# Fitting a nanobody to a helix and strand of a UPF0102 protein

This site on the UPF0102 protein KC678_05415, from a Candidatus Dojkabacteria bacterium, poses a mixed chemical problem. A helix displays tyrosines and hydrophobic side chains among positively charged lysines and arginine, while a neighbouring strand exposes polar backbone. A binder has to cover the oily surfaces without burying charges or hydrogen-bonding groups unpaired.

The target sequence is: MDTRLQGGVFEYIACKYLQRKGYKLIQKNFYTKVGEIDLIFKDKDLTIFVEVKGLTKSFNNLLETVSKRKKKRLLATIYKWLLVNNKQDTFWRIDFLGIILKENKYIVTHIQNIDMNSI

The starting nanobody is: QVQLQESGGGLVQAGDSLRLSCAASGRYGSSFDMGWFRQAPGKEREFVAASPDSANYADSVKGRFTISRNNAKNTVYLQMNSLKPEDTAVYYCVALGVDLDEDEDENIVYIYWGQGTQVTVSS

Folding the sequences together gives this model.
């Protein structure tokens, strides 16, 4: 399901969750011609690129859809951000945040340091 | 439980200013993150501004709207300048409580919405 209609609420939740963990927000919604990064944070000298997904009733379908093409687009967008910000030599990682509404509350699942080398 | 009370909405003309207020009361979890969303007729609810500590604004309101907070009163304000007809919407105050469990990958976020206050900007 397209999460852009819910993305403002999910991005708000994700942003506040990560700030409460002690990370500092650098930027929201970095776009290029080939892809996008939802949130960009730092923890000391570490840059953290965050993909945020609203999880709906169709969890099983979403888990199988991380394609090689989507991974390559994300990496290309990250390298562009690093170039534009003169941060090519910084340490960085990619995190994934899944957010689901359950019984009047949001459950945030945070998966740190996604392995993009598994292509 | 957290209760949110918005005020300051109304009917104004293009170019006018309004200041919205939202006071949080009830449950004594004192460290809520607060912000504003809005919903225009026929559109989805959209982000407007988040609390001042890392103040963020939707692109459509940057330079015109300013969020501020009085922590002693648990009150957030939205100063809206140079209002346009496209700013017409119901404005919702939002508060987030984050219940971190450092040992778990899953954490709970509580979200509380106000009832909304109508802002109408006539051309």
């Amino acid at each position: 399901m397209d999460t852009r209609l819910q993305g403002g609420v999910f991005e708000y939740i994700a942003c506040k969750y990560l700030q409460r963990k002690g990370y500092k927000l650098i930027q929201k919604n970095f776009y290029t011609k080939v892809g996008e990064i939802d949130l960009i944070f730092k923890d000391k000298d570490l840059t953290i690129f965050v993909e945020v997904k609203g999880l709906t009733k169709s969890f099983n379908n979403l888990l199988e859809t991380v394609s090689k093409r989507k991974k390559k687009r994300l990496l290309a967008t990250i390298y562009k951000w690093l170039l534009v910000n003169n941060k090519q030599d910084t340490f960085w990682r990619i995190d994934f945040l899944g957010i689901i509404l359950k019984e009047n509350k949001y459950i945030v699942t945070h998966i740190q340091n996604i392995d993009m080398n598994s292509i | 439980q957290v209760q949110l009370q918005e005020s300051g909405g109304g009917l104004v003309q293009a170019g006018d200013s309004l200041r919205l207020s939202c006071a949080a009361s009830g449950r004594y979890g004192s460290s809520f993150d607060m912000g504003w969303f809005r919903q225009a007729p026929g559109k989805e609810r959209e982000f407007v501004a988040a609390s001042p500590d890392s103040a963020n604004y939707a692109d459509s309101v940057k330079g015109r709207f300013t969020i501020s907070r009085n922590n002693a009163k648990n009150t957030v304000y939205l100063q809206m300048n140079s209002l346009k007809p496209e700013d017409t919407a119901v404005y919702y105050c939002v508060a987030l409580g984050v219940d971190l469990d450092e040992d778990e990958d899953e954490n709970i976020v509580y979200i509380y919405w106000g009832q909304g206050t109508q802002v109408t900007v006539s051309s």

All structures and all changes in binding described here are computed, not measured. Numbering runs sequentially along each chain, without an antibody numbering scheme.

Initially, the nanobody's framework and binding loops (CDRs) cover the helix around target Tyr12, and its long CDR3 forms backbone hydrogen bonds with target Tyr106, Val108 and His110. Each round mutates the current lead, the best design so far, and is compared with it.

## Round 1: I108T and I111P

Under I108T and I111P, predicted affinity moves sharply downward. In CDR3, Ile108 packs against target Lys105 and Ile111 against target Tyr106, but the variant cannot be placed reliably. Threonine offers less hydrophobic surface and proline constrains the backbone, so either could be responsible.

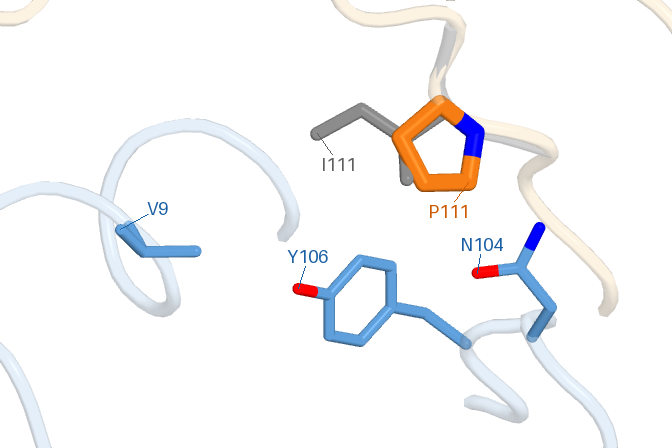
I111P near target Val9, Asn104 and Tyr106, with the old side chain gray, the new one orange and target residues blue. In every panel, a dashed line is a polar contact in that particular model; some don't hold up in repeat predictions, and the text doesn't count them.

## Round 2: Y110F and I111R

The Y110F and I111R variant has lower predicted affinity than the current lead. CDR3 loses the hydroxyl of Tyr110, which rests on target Lys105, and gains a charge where Ile111 meets target Tyr106. That charge may suit a hydrophobic contact poorly, but the pose is too uncertain to tell.

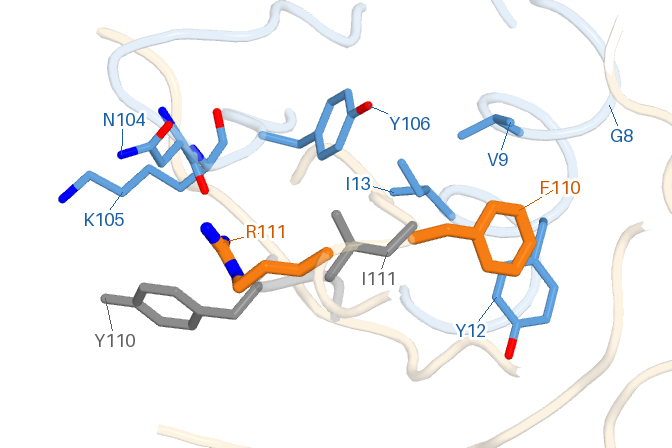
Y110F and I111R laid onto the earlier pose, near target Tyr12, Ile13, Lys105 and Tyr106.

## Round 3: L96F

With L96F, predicted binding goes down steeply. Leu96 of CDR3 nestles against target Tyr12, Ile13 and Lys16. No dependable pose emerges for phenylalanine, whose larger, rigid ring may be hard to accommodate in this particular lead.

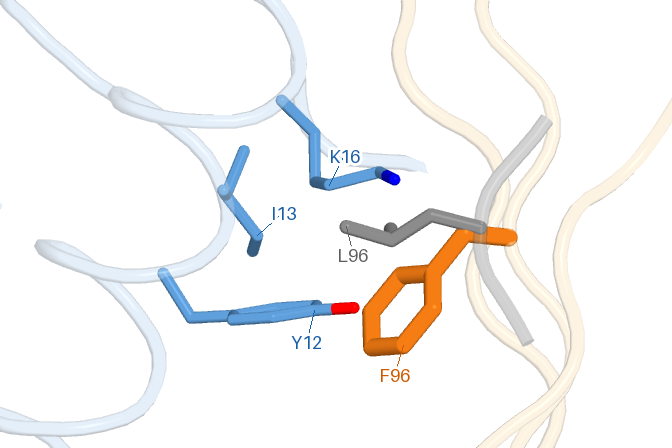
L96F beside target Tyr12, Ile13 and Lys16.

## Round 4: D105Y and E106F

D105Y and E106F leave the nanobody's predicted hold looser. In CDR3, Asp105 pairs its backbone with target His110, and Glu106 lies against target Ile107 and Thr109. Exchanging both acids for rings may weaken attraction to the basic site, though the variant's placement is unresolved.

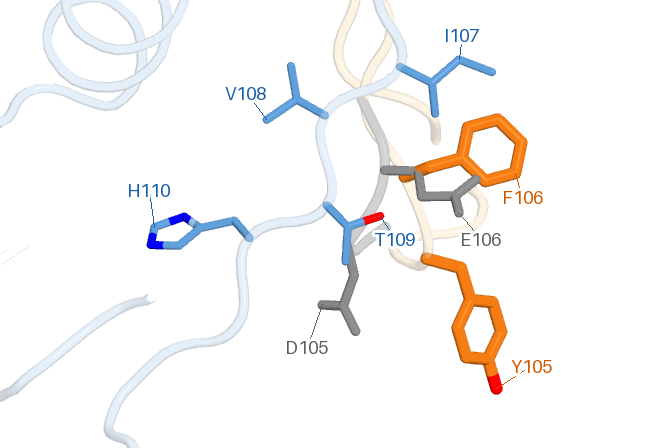
D105Y and E106F near target Ile107, Val108, Thr109 and His110.

## Round 5: I111L

For I111L, the predicted direction of binding is upward. The CDR3 isoleucine packs on target Tyr106, while leucine keeps that contact and also reaches target Tyr12 and Ile13. Moving the branch one carbon outward apparently lets a side chain of the same size bridge strand and helix. The mutation is carried forward.

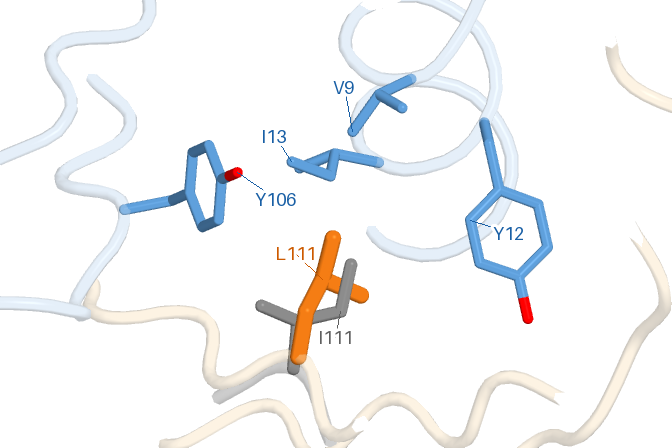
I111L among target Val9, Tyr12, Ile13 and Tyr106.

## Round 6: D33Y and I108R

D33Y with I108R is predicted to be strongly detrimental. Asp33 in CDR1 packs on target Lys16 and forms a salt bridge with target Arg20, a pairing tyrosine cannot make. Arginine at CDR3 position 108 brings positive charge toward target Lys105. Both are plausible penalties, but no trustworthy pose is available to check them.

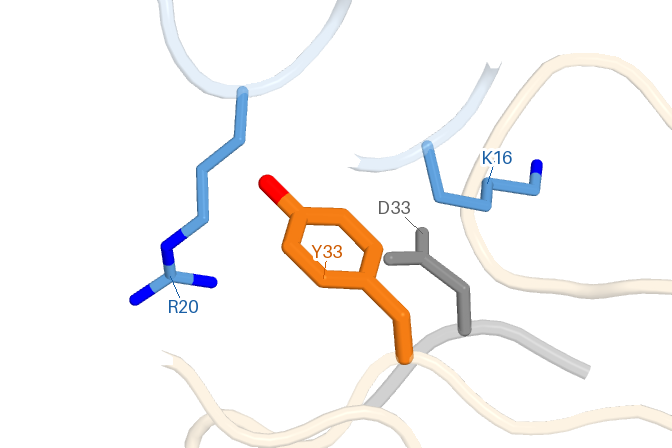
D33Y near target Lys16 and Arg20.

## Round 7: N56Y, A58G, V98W and V109I

Under N56Y, A58G, V98W and V109I, predicted affinity moves upward. In CDR2, Asn56 only grazes target Leu25 and Lys28, whereas Tyr56 packs on both and on target Cys15. Position 58 makes no lasting contact either way. In CDR3, Trp98 adds target Lys16 to valine's contact with Arg20. Ile109 keeps target Ile13 and the backbone bond to Tyr106, trading Val108 for Tyr17.

Nanobody Asp33 also exchanges its salt bridge for a hydrogen bond to target Tyr12. Fuller coverage of the helix probably helps, but no mutation can be credited alone. All four enter the lead.

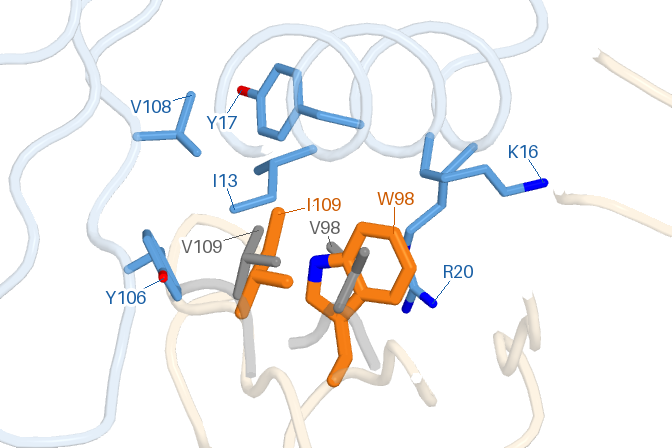
V98W and V109I near target Ile13, Lys16, Tyr17, Arg20 and Tyr106.

## Round 8: S31N, D33N, Y56H and I108M

The variant carrying S31N, D33N, Y56H and I108M has greatly decreased predicted affinity. The mutations alter CDR1 residues hydrogen-bonded to target Arg20 and Tyr12, shrink the CDR2 ring on target Cys15, and replace the isoleucine on target Lys105. Losing the charge of nanobody Asp33 may matter, but the unreliable pose leaves the cause open.

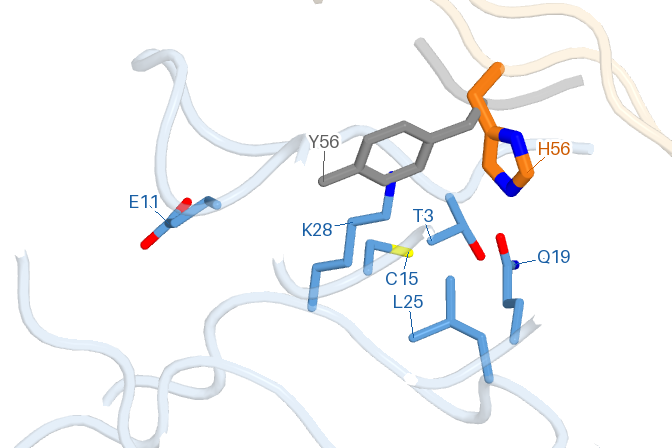
Y56H near target Cys15, Leu25 and Lys28.

## Round 9: G35S, W98F, I108Y and L111F

With G35S, W98F, I108Y and L111F, predicted binding drops far below the current lead. Gly35 in CDR1 just brushes target Tyr12. In CDR3, Trp98 covers target Lys16 and Arg20, Ile108 meets target Lys105, and Leu111 touches target Tyr12 and Tyr106. Added bulk around the target's Tyr12 could cause crowding, though the variant finds no clear placement.

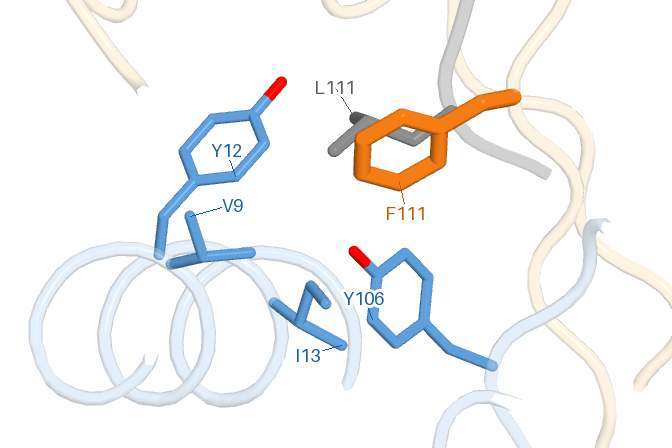
L111F among target Val9, Tyr12, Ile13 and Tyr106.

## Round 10: E106W

E106W leaves the predicted hold about as it was. Glu106 in CDR3 now only skims target Tyr17 and Arg20. Tryptophan packs on that arginine, but hydrogen bonds from nanobody Ser31 and Asp33 disappear. Gains and losses may cancel, and the mutation is not kept.

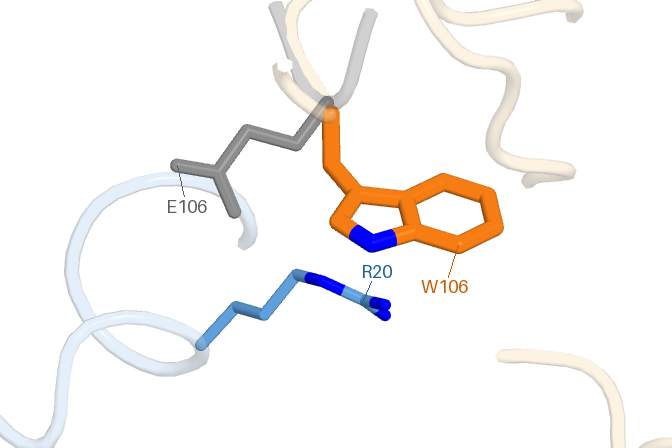
E106W beside target Arg20.

## Round 11: V94L and I108D

For V94L with I108D, predicted binding heads steeply downward. In CDR3, Leu94 packs on target Tyr12 as valine does, and Asp108 adds a salt bridge to target Lys105. Nanobody Tyr56 loses target Lys28, and the same CDR1 hydrogen bonds vanish as in round 10. These contacts do not explain so large a fall, but they show that a new salt bridge guarantees nothing.

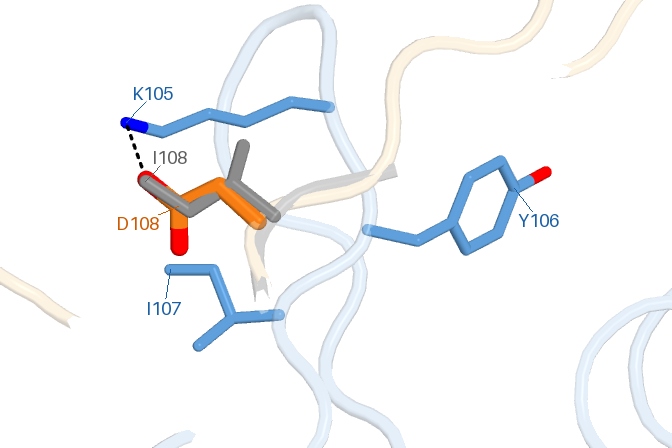
I108D beside target Lys105, Tyr106 and Ile107.

## Round 12: D53T and L96F

D53T with L96F is predicted to be roughly neutral. Neither residue at CDR2 position 53 holds a steady contact. Phe96 keeps target Tyr12 but exchanges Ile13 and Lys16 for Val9, and the nanobody shifts so that its framework Phe47 replaces Phe37 on target Gly8 and Val9. The contrast with round 3 suggests that the ring's cost depends on its surroundings. The lead is unchanged.

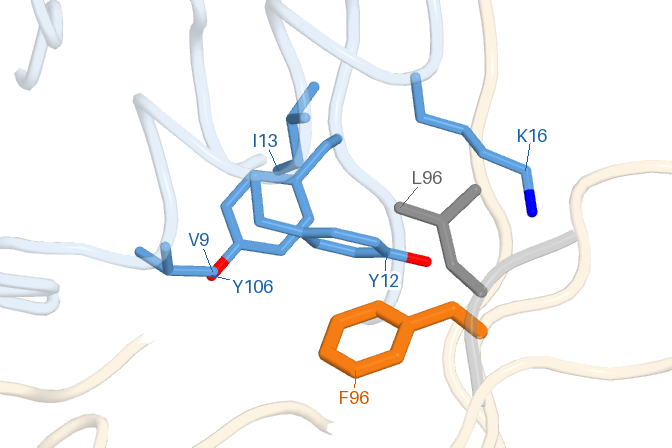
L96F near target Val9, Tyr12, Ile13 and Lys16.

## Round 13: W98F and N107A

Under W98F and N107A, predicted affinity hardly moves. In CDR3, Phe98 retains target Lys16 and Arg20 and adds Tyr17. Ala107 replaces asparagine's hydrogen bond to target Tyr17 with packing, keeping the backbone bond to target Val108. Nanobody Asp105 gains contacts with target Lys21 and His110. The smaller side chains seem tolerated together, but are not adopted here.

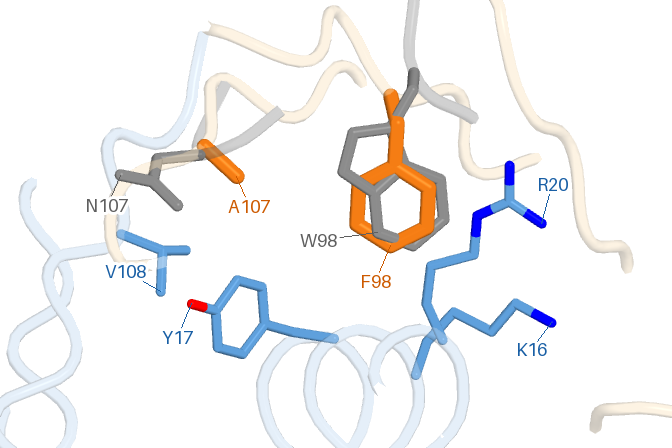
W98F and N107A near target Lys16, Tyr17, Arg20 and Val108.

## Round 14: N107I

The N107I variant has much lower predicted affinity than the current lead. Like alanine, isoleucine swaps the hydrogen bond to target Tyr17 for packing and keeps the backbone bond to target Val108, so that swap is an unlikely explanation. Its branched bulk may instead sit badly between helix and strand. Nanobody Ser31 and Ser51 also lose hydrogen bonds to target Arg20 and Lys16, respectively.

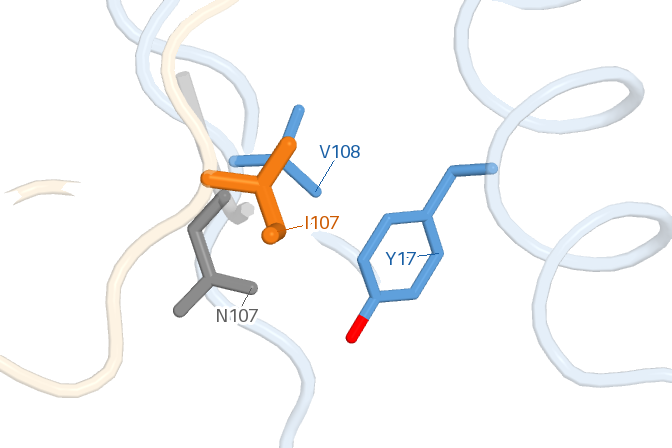
N107I beside target Tyr17 and Val108.

## Round 15: N107A and Y110D

With N107A and Y110D, predicted binding goes up. In CDR3, Ala107 gives up the side-chain hydrogen bond but packs on target Tyr17 and Val108, its backbone pairing intact. Asp110 turns tyrosine's packing on target Lys105 into a salt bridge. The pose shifts, bringing nanobody Phe47 onto target Gly8 and Val9 in place of Phe37, and nanobody Pro52 onto target Tyr12. Compact fit and charge pairing may both contribute, and both mutations are kept.

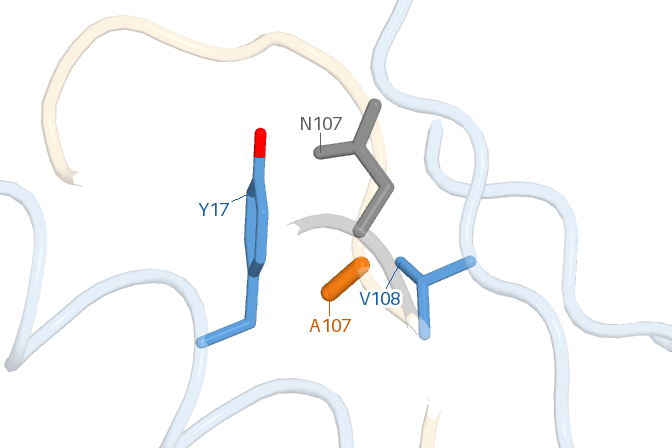
N107A beside target Tyr17 and Val108.

## Round 16: E104Q

E104Q leaves the predicted hold essentially unchanged. Glutamate and glutamine at this CDR3 position both hydrogen-bond to target Tyr17 and Lys21 through the backbone, which probably explains why the charge matters little. The lead retains Glu104.

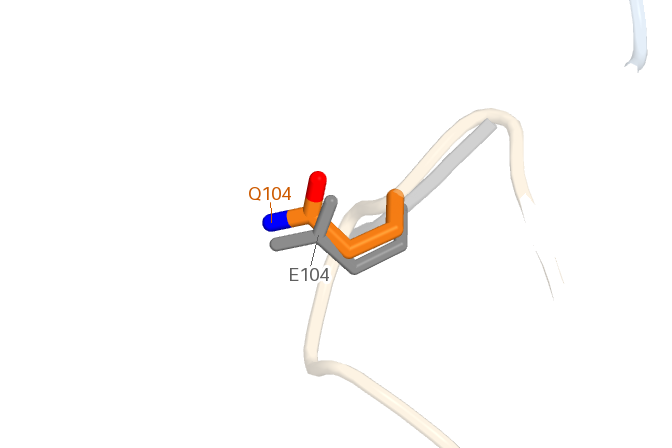
E104Q, with no target residue close enough to be drawn.

## Round 17: S31D and E102F

For S31D with E102F, the predicted direction is upward. Ser31 in CDR1 has no steady partner in the current lead, whereas Asp31 forms salt bridges with target Lys16 and Arg20. In CDR3, Glu102 scarcely reaches target Arg20 and Lys21, while Phe102 packs on both and on target Tyr17. Lysine and arginine have charged tips on hydrocarbon stems, so an acid and a ring can each suit them. Both mutations are carried forward, their separate shares unknown.

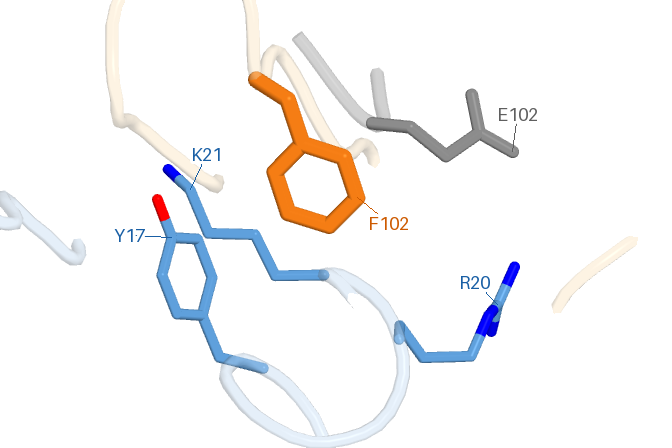
E102F beside target Tyr17, Arg20 and Lys21.

## Round 18: P52L and I108F

P52L with I108F is predicted to be highly detrimental. Leu52 in CDR2 adds target Val9 to proline's contact with Tyr12, and Phe108 in CDR3 adds target Ile107 to Lys105. However, nanobody Phe47 loses target Gly8 and Val9, and nanobody Asp31 loses its bridge to target Lys16. Although nanobody Asp53 gains a bridge to target Lys28, the larger side chains appear to displace more useful contacts.

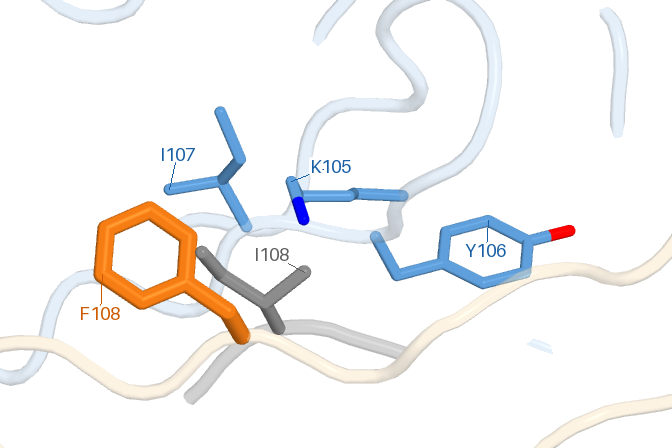
I108F beside target Lys105, Tyr106 and Ile107.

## What this target wants from a binder

The best design comes from round 17 and carries S31D, N56Y, A58G, V98W, E102F, N107A, V109I, Y110D and I111L. Its interface is modelled with confidence, and it is predicted to bind far better than the starting nanobody.

Its sequence is: QVQLQESGGGLVQAGDSLRLSCAASGRYGSDFDMGWFRQAPGKEREFVAASPDSAYYGDSVKGRFTISRNNAKNTVYLQMNSLKPEDTAVYYCVALGWDLDFDEDEAIIDLYWGQGTQVTVSS

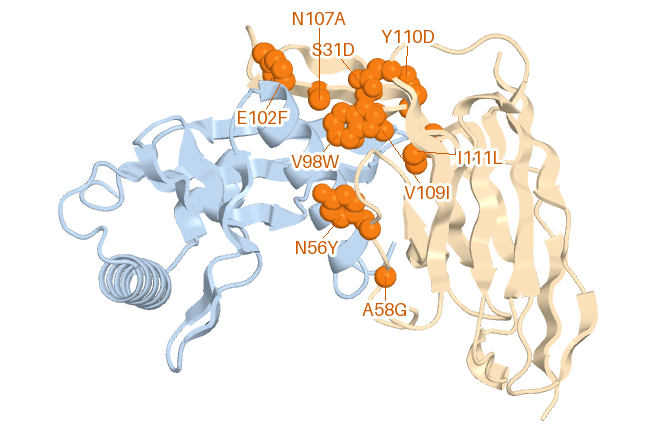
The final complex, with the target pale blue, the nanobody pale orange and side chains that differ from the start as orange spheres.

The predictions favor hydrophobic and aromatic cover along the helix. Nanobody Ala50, Pro52, Tyr56, Leu96 and Trp98 surround target Tyr12, while nanobody Leu100 and Phe102 cover target Tyr17 and Arg20. They also favor well-placed acids: nanobody Asp31 pairs with target Lys16 and Arg20, Asp33 with target Lys16, Asp105 with target Lys21, and Asp110 with target Lys105.

Along the strand, the favored CDR3 keeps backbone hydrogen bonds from positions 105, 107, 109 and 111. It has a small residue at 107, isoleucine at 109 and leucine at 111, the only substitution predicted to help when made alone.

The predictions argue against isoleucine at nanobody position 107 and for caution with a ring at 96. Every variant replacing nanobody Asp33 or Ile108 fares much worse, although neither is ever changed alone. Above all, they disfavor adding bulk or charge at the expense of the existing fit across helix and strand.